Biochemist: The target is a peptidase C39 domain-containing protein from Arthrobacter sp. SW1, with this sequence: MTGGPAQGLYPYRGLIGPQWASLGYPSEAVARHWENRSCGVLSLHIAYRLLLDHQAKPASLTEELLAAGAYSERNGWLHAGLAAHARKSGLKAELMVIDGPEEFVRLLRGPGLCIASVGRSFDEPGTRGHLVLASGITEGEHVTVHDPNGSDPSSGYRHIPLDAFWEHFSKRVIYLSA

The starting minibinder is: GDDEDDEDDEGLSEEEKERRRRARLMPNLNYMAAKYAAEGDTRKARLVEGLIRFLRKNPLKARATADAFARVLAQ

In silico complex, binder last:
Amino acid sequence: MTGGPAQGLYPYRGLIGPQWASLGYPSEAVARHWENRSCGVLSLHIAYRLLLDHQAKPASLTEELLAAGAYSERNGWLHAGLAAHARKSGLKAELMVIDGPEEFVRLLRGPGLCIASVGRSFDEPGTRGHLVLASGITEGEHVTVHDPNGSDPSSGYRHIPLDAFWEHFSKRVIYLSA
Amino acid sequence: GDDEDDEDDEGLSEEEKERRRRARLMPNLNYMAAKYAAEGDTRKARLVEGLIRFLRKNPLKARATADAFARVLAQ
């Protein structure tokens, strides 16, 4: 899928403030509001960059998702709302609960991408509260992850052993394909 | 927070679905109206404020309000 990260091409949470204008925000203050609230929109944005010829900037995507009711302060990003937006953008989108790691590996080796619901950190207990893009799996069974919580490309683009990923994974994905 | 949606709409009446849509949409409209006003985009601020008033008067019309909101964004 991705042979090497184009690290300057994918917005990560820590880059929203410094890069607010290039990401379409009208001010640093608005960008700061979204800096800690954007895992869903950034996961979707990265998926769009990998699957589509053109992509809305993160600020515009945020507004479209707000207008669709796909975000609330209490519940965060609604998986069905993200999927609905992807369908309107021309992708196939399916909400799935993954039965086991073998099914997950099959999806990761396929042509689509998984926006995966995971714990807030791969270093602490927990299996939900955060969204990442799982874009593939290596020959050594490491999941290729774009984690919007990274402060920069080197901390956001990761290869996580499958069993470690599985331990922090709610088993819910939004499966996106062209 | 970047949480997942825990709510299951299966089996809910259309009125209950609209109520949930309204609960999600009203804060987003308030946020966007305030944002447009702070940016000096008085036209879009007034359009969104109109949508807020419409949804208050028509609490079961959240889907229609979302559609109109999307049209404001496209302008």
């Amino acid at each position: 899928m991705t042979g090497g990260p184009a690290q300057g091409l994918y917005p990560y949470r820590g880059l929203i403030g410094p890069q607010w204008a290039s990401l379409g925000y009208p001010s640093e203050a608005v960008a700061r509001h979204w800096e800690n609230r954007s895992c869903g929109v950034l996961s979707l944005h990265i998926a769009y960059r990998l699957l589509l010829d053109h992509q809305a900037k993160p600020a515009s995507l945020t507004e479209e998702l707000l207008a669709a009711g796909a975000y609330s302060e209490r519940n965060g990003w609604l998986h069905a709302g993200l999927a609905a937006h992807a369908r309107k953008s021309g992708l196939k989108a399916e909400l799935m609960v993954i039965d086991g790691p073998e099914e997950f590996v099959r999806l990761l080796r396929g042509p689509g991408l998984c926006i995966a619901s995971v714990g807030r950190s791969f270093d602490e207990p927990g299996t939900r509260g955060h969204l990442v893009l799982a874009s593939g799996i290596t020959e050594g069974e490491h999941v290729t992850v774009h984690d919007p919580n990274g402060s920069d490309p080197s901390s956001g683009y990761r290869h996580i052993p499958l069993d470690a990923f599985w331990e922090h994974f709610s088993k819910r994905v939004i499966y996106l394909s062209a | 927070g970047d949480d997942e949606d825990d709510e299951d709409d299966e089996g809910l009446s259309e009125e209950e679905k609209e109520r949930r849509r309204r609960a999600r949409l009203m804060p987003n409209l308030n946020y966007m109206a305030a944002k447009y006003a702070a940016e000096g985009d008085t036209r879009k601020a007034r359009l969104v404020e109109g949508l807020i008033r419409f949804l208050r008067k028509n609490p079961l019309k959240a889907r229609a309000t979302a559609d109109a909101f999307a049209r404001v964004l496209a302008q």

Structural biologist: Every structure and outcome we discuss is a computer prediction, not a measurement.

Biochemist: The first step changes Ala66 to Met in the binder's third helix, where it grazes the target's Ala67. What happens?

Structural biologist: It is about as good a predicted binder, so the start remains the baseline. Met66 rests against the target's Ala68, which apparently adds little.

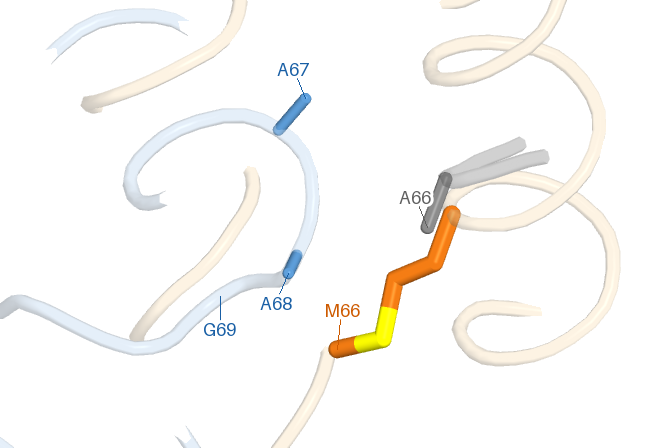
Ala66 to Met near target Ala67, Ala68 and Gly69, with the old side chain gray, the new one orange and target residues blue. In every panel, a dashed line is a polar contact in that particular model; the text follows the consensus of the predictions, so the two can differ.

Biochemist: Next come binder Asp3 to Leu and Ala66 to Leu. Loop residue Asp3 touches the target's Asn75 and hydrogen-bonds to its Trp77, backbone to backbone; Ala66 grazes its Ala67.

Structural biologist: That gives a poorer predicted binder, with no reliable placement on the target. Losing the aspartate's charge may matter, but the mutations can't be separated.

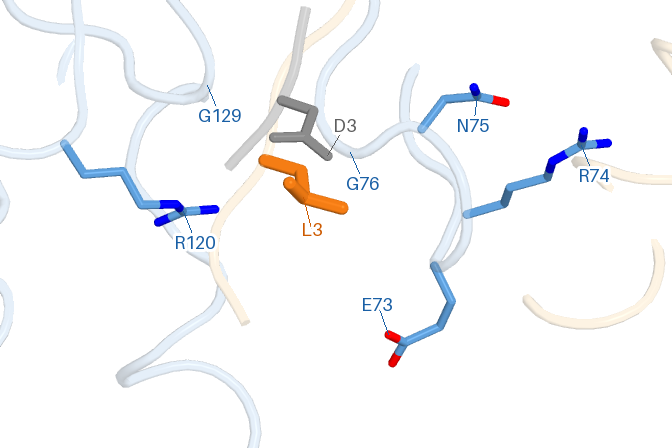
Asp3 to Leu near target Asn75, Gly76 and Arg120.

Biochemist: What about Lys35 to Phe, in the binder's first helix? The lysine lies against the target's Pro26 and salt-bridges to its Glu63.

Structural biologist: The result is a far poorer predicted binder that finds no dependable pose. A neutral ring cannot pair with Glu63, which is the likely cost.

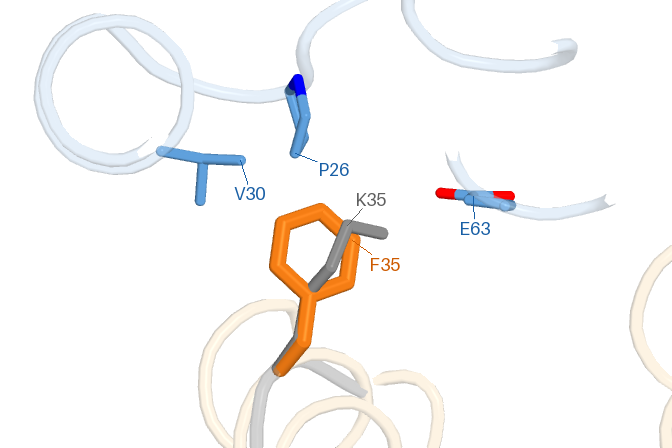
Lys35 to Phe, laid onto the earlier pose, near target Pro26, Val30 and Glu63.

Biochemist: And binder Asp6 to Asn, at a loop position with no lasting target contact?

Structural biologist: It is neither a better nor a poorer predicted binder. Asn6 makes no lasting contact either, so this charge seems dispensable.

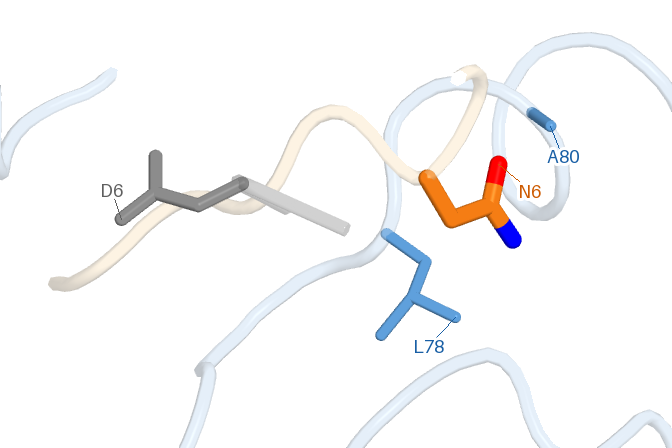
Asp6 to Asn near target Leu78 and Ala80, with the old binder laid onto the new pose.

Biochemist: Now binder Arg24 to Phe. This first-helix arginine hydrogen-bonds to the target's Gly69 backbone and leans on its Ser72 and Leu78.

Structural biologist: This one is a poorer predicted binder, and its placement is uncertain. The site may need arginine's flexible reach and polar tip, both missing from phenylalanine.

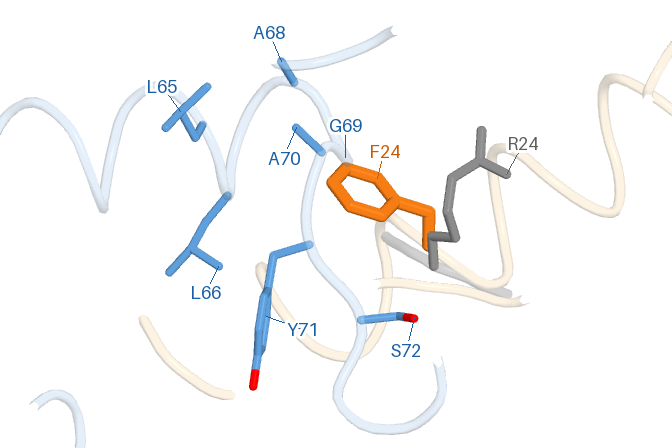
Arg24 to Phe, laid onto the earlier pose, near target Gly69, Tyr71 and Ser72.

Biochemist: Next door in the binder is Ala23 to Ser. The alanine has no persistent target contact.

Structural biologist: That makes a far better predicted binder and becomes the baseline. The pose shifts, and Ser23 forms a backbone-to-backbone hydrogen bond with the target's Glu73. Binder Arg24, Met26 and Pro27 now pack against target Gly69, Glu73 and Tyr71 respectively, while binder Arg24 and Asn28 lose hydrogen bonds to the target backbone. Since the new bond doesn't use the hydroxyl, serine may act indirectly, by favoring this seating.

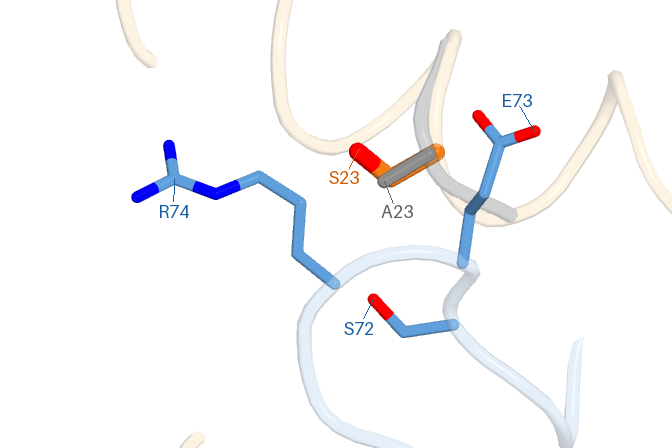
Ala23 to Ser near target Ser72, Glu73 and Arg74, with the old binder laid onto the new pose.

Biochemist: How about binder Gly1 to Glu with Tyr31 to Glu? Gly1 brushes target residues including Asn36, Cys39 and His130. Tyr31, in the first helix, nestles among the target's Pro26, Val30, Trp34, Thr62, Glu63 and Leu66.

Structural biologist: Together they yield a far poorer predicted binder in a different pose. Glu1 has no stable contact, and Glu31 only skims the target's Tyr157 and His159. A carboxylate probably suits the largely hydrophobic patch beside Glu63 badly, though Glu1 could contribute too.

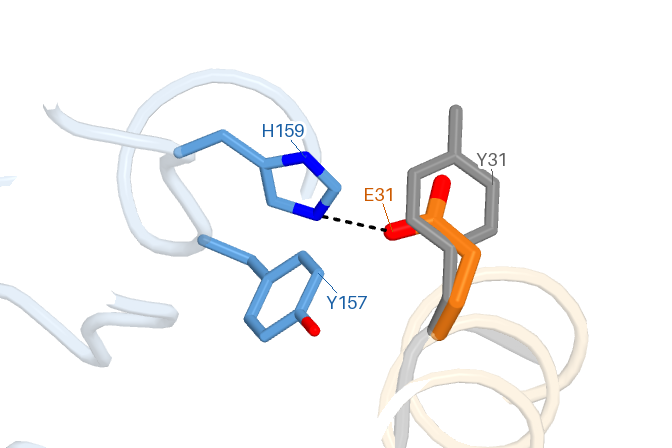
Tyr31 to Glu near target Tyr157 and His159, with the old binder laid onto the new pose.

Biochemist: Then binder Asp2 to Leu with Glu7 to Arg. Asp2 has a backbone hydrogen bond with the target's Trp77 and a salt bridge to its Arg120; Glu7 just reaches its Leu78.

Structural biologist: As a predicted binder, it is about level with the baseline. Leu2 keeps only light contacts, Arg7 has none that last, and binder Asp6 settles against target Leu78. The Arg120 salt bridge seems expendable, at least in this combination.

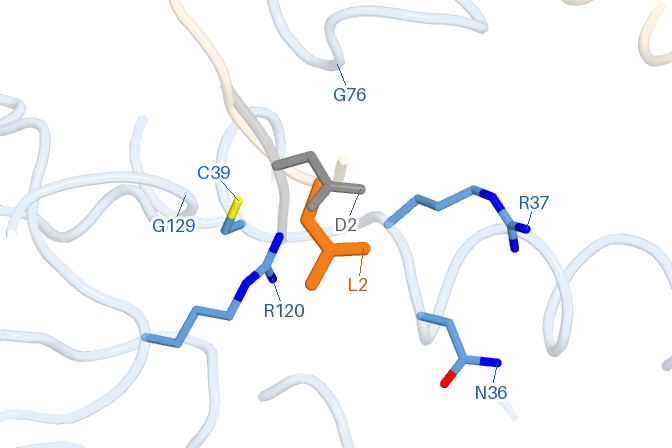
Asp2 to Leu near target Cys39, Gly76 and Arg120.

Biochemist: What does binder Pro27 to Met do? The proline sits against the target's Tyr71 and Glu73.

Structural biologist: It leaves a far poorer predicted binder with no convincing pose. Proline's compact ring may fit that target loop, or shape the binder's helix, in a way a long flexible chain cannot.

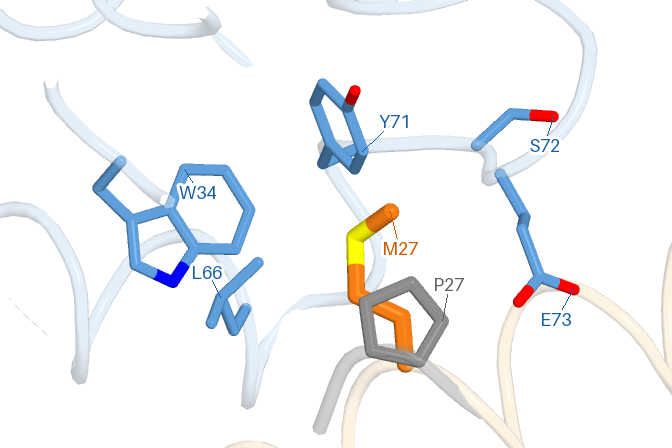
Pro27 to Met, laid onto the earlier pose, near target Trp34, Tyr71 and Glu73.

Biochemist: And binder Asp5 to Glu, where the aspartate touches the target's Arg172?

Structural biologist: It comes out as a comparable predicted binder, and the baseline stands. Glu5 merely grazes target Leu78, and binder Glu4 loses its salt bridge to target Arg128. The acidic loop appears to tolerate some rearrangement.

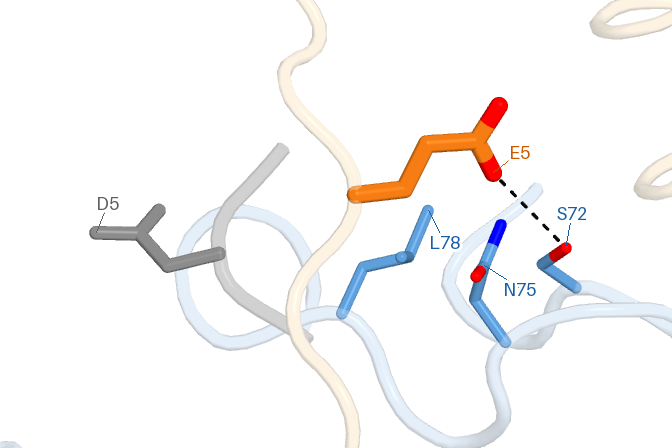
Asp5 to Glu near target Ser72, Asn75 and Leu78, with the old binder laid onto the new pose.

Biochemist: Next is Ala38 to Glu in the binder's first helix. The alanine packs against the target's Pro26.

Structural biologist: We get a far poorer predicted binder. Glu38 holds no contact, and the pose shifts. Binder Asn28 regains its original hydrogen bonds, but Ser23 loses its own, and the salt bridges from binder Asp3 and Glu4 to target Arg172 and Arg128 break. A larger, charged residue probably cannot sit so close to Pro26.

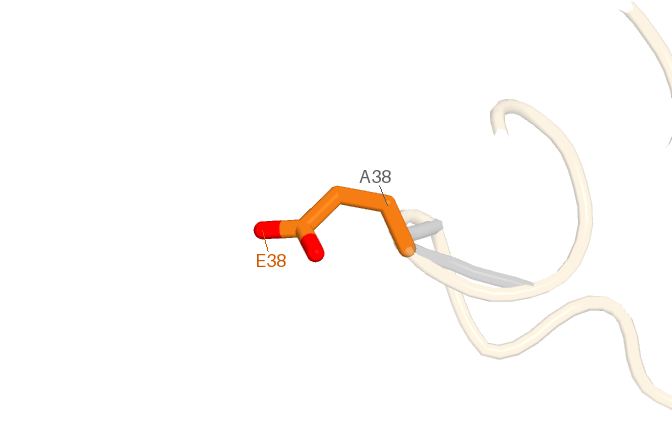
Ala38 to Glu, with the old binder laid onto the new pose and no target residue close enough to draw.

Biochemist: What about binder Asp6 to Ala with Ser23 to Lys? Asp6 has no regular partner, while Ser23 has its backbone bond to the target's Glu73.

Structural biologist: The pair makes a far poorer predicted binder. Ala6 brushes target Arg172, Lys23 has no steady contact, and the pose shifts, costing binder Asp3 and Glu4 their salt bridges. I suspect the lysine, since position 6 tolerated asparagine, but this step doesn't isolate it.

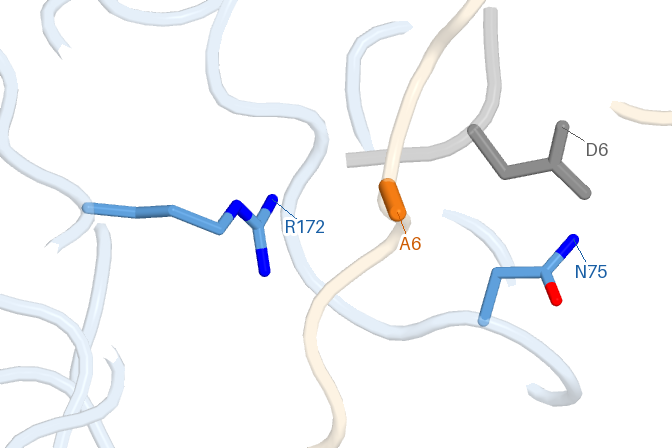
Asp6 to Ala near target Asn75 and Arg172.

Biochemist: And binder Asp5 to Asn with Ser23 to Glu? These give up the residues touching the target's Arg172 and Glu73, respectively.

Structural biologist: Again the pose shifts, in a far poorer predicted binder. Asn5 lightly touches target residues including Trp77 and His79, and Glu23 loses the Glu73 bond. Long side chains of either charge at position 23 now accompany that loss, suggesting size matters, although each came with another mutation.

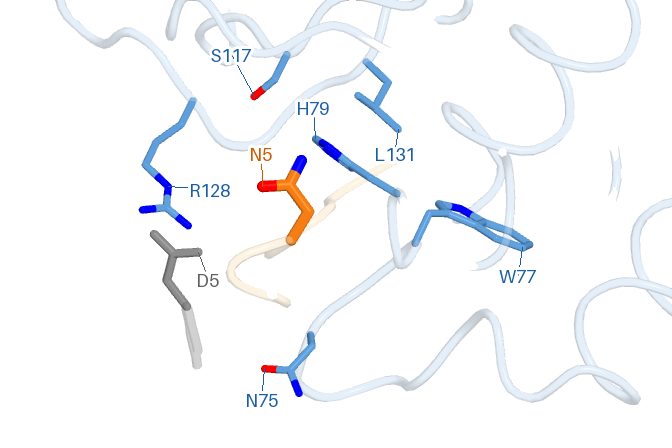
Asp5 to Asn near target Trp77, His79 and Arg128, with the old binder laid onto the new pose.

Biochemist: Now binder Arg20 to Asn with Tyr31 to Phe. Arg20 has no lasting contact, and Tyr31 occupies the patch around the target's Trp34 and Leu66.

Structural biologist: This is a better predicted binder, and both mutations join Ser23 in the baseline. Asn20 hydrogen-bonds to target Arg74, while Phe31 keeps the ring's contacts and adds target Ala59. Binder Asp5 gains a backbone bond with target His79, and binder Lys35 leaves target Pro26. Removing a positive charge near Arg74 could help, as could a more hydrophobic ring; neither can claim the credit alone.

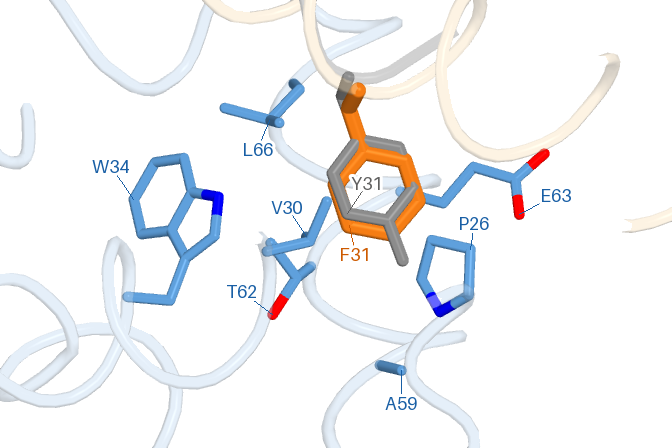
Tyr31 to Phe among target Pro26, Val30, Trp34, Ala59 and Leu66.

Biochemist: How do binder Arg24 to Phe and Pro27 to Leu fare? Arg24 lies against the target's Gly69, Ser72 and Leu78, and Pro27 against its Tyr71 and Glu73.

Structural biologist: They produce a far poorer predicted binder that cannot be placed reliably. That fits the earlier single mutations at both positions: bulky hydrophobic replacements seem ill suited to this target loop.

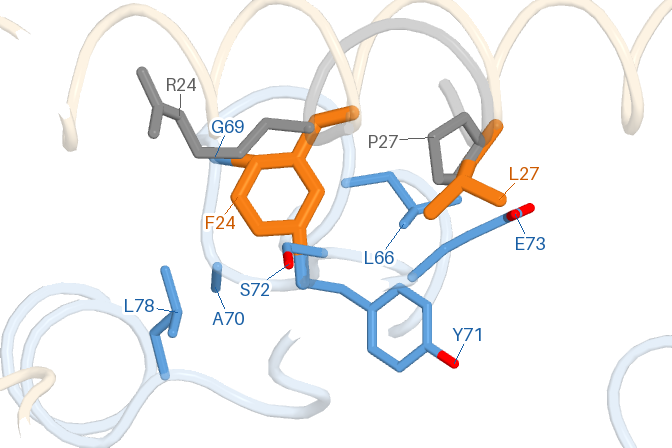
Arg24 to Phe and Pro27 to Leu near target Gly69, Tyr71, Ser72, Glu73 and Leu78.

Biochemist: And binder Gly1 to Ala? The glycine's backbone hydrogen-bonds to that of the target's Asn36.

Structural biologist: It is much the same as a predicted binder, so glycine stays. Ala1 keeps the bond and touches target Cys39; there seems to be room for a methyl group, but little reward.

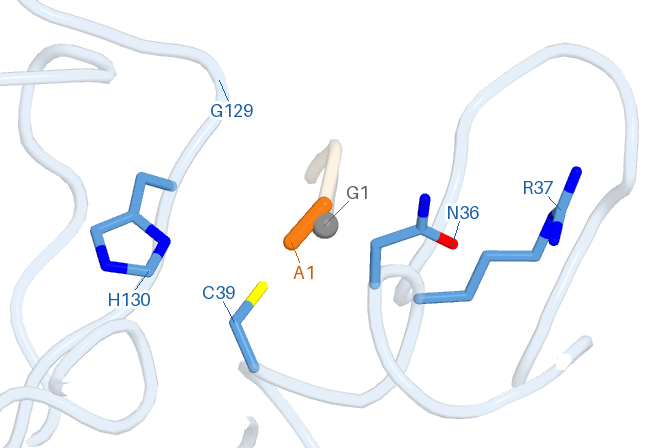
Gly1 to Ala near target Asn36, Arg37 and Cys39.

Biochemist: Which design is best overall?

Structural biologist: The one carrying Arg20 to Asn, Ala23 to Ser and Tyr31 to Phe. It is a far better predicted binder than the start, with a confidently modelled interface: GDDEDDEDDEGLSEEEKERNRRSRLMPNLNFMAAKYAAEGDTRKARLVEGLIRFLRKNPLKARATADAFARVLAQ

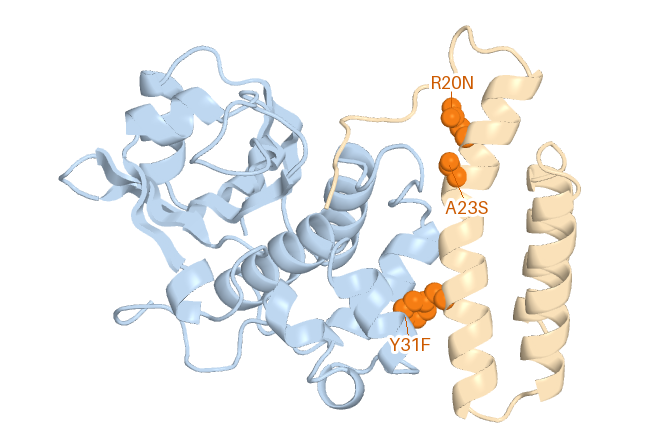
The final complex, with the target pale blue, the binder pale orange and side chains that differ from the start as orange spheres.

Biochemist: So what does this target want from a binder?

Structural biologist: The predictions favor an acidic N-terminal loop followed by a closely seated helix. Binder Asp2, Asp3, Glu4 and Asp5 pair with the target's Arg120, Arg172 and Arg128, and the loop makes backbone bonds to target Trp77, His79 and Ala80. It allows some variation at binder positions 1, 2, 5, 6 and 7.

The helix is more demanding. Against the target loop from Gly69 to Arg74, the predictions favor small, polar Ser23, flexible Arg24 and compact Pro27. Further along, they favor an aromatic ring at binder position 31 beside target Trp34 and Leu66, positive Lys35 for target Glu63, and small Ala38 against target Pro26. Binder Asn20, reaching target Arg74, is favored together with Phe31.

They argue against bulky hydrophobic replacements at binder positions 24, 27 and 35, and against glutamate at 38. Long charged residues at 23, glutamate at 31 and leucine at 3 also look best avoided, though those appear only in paired mutations.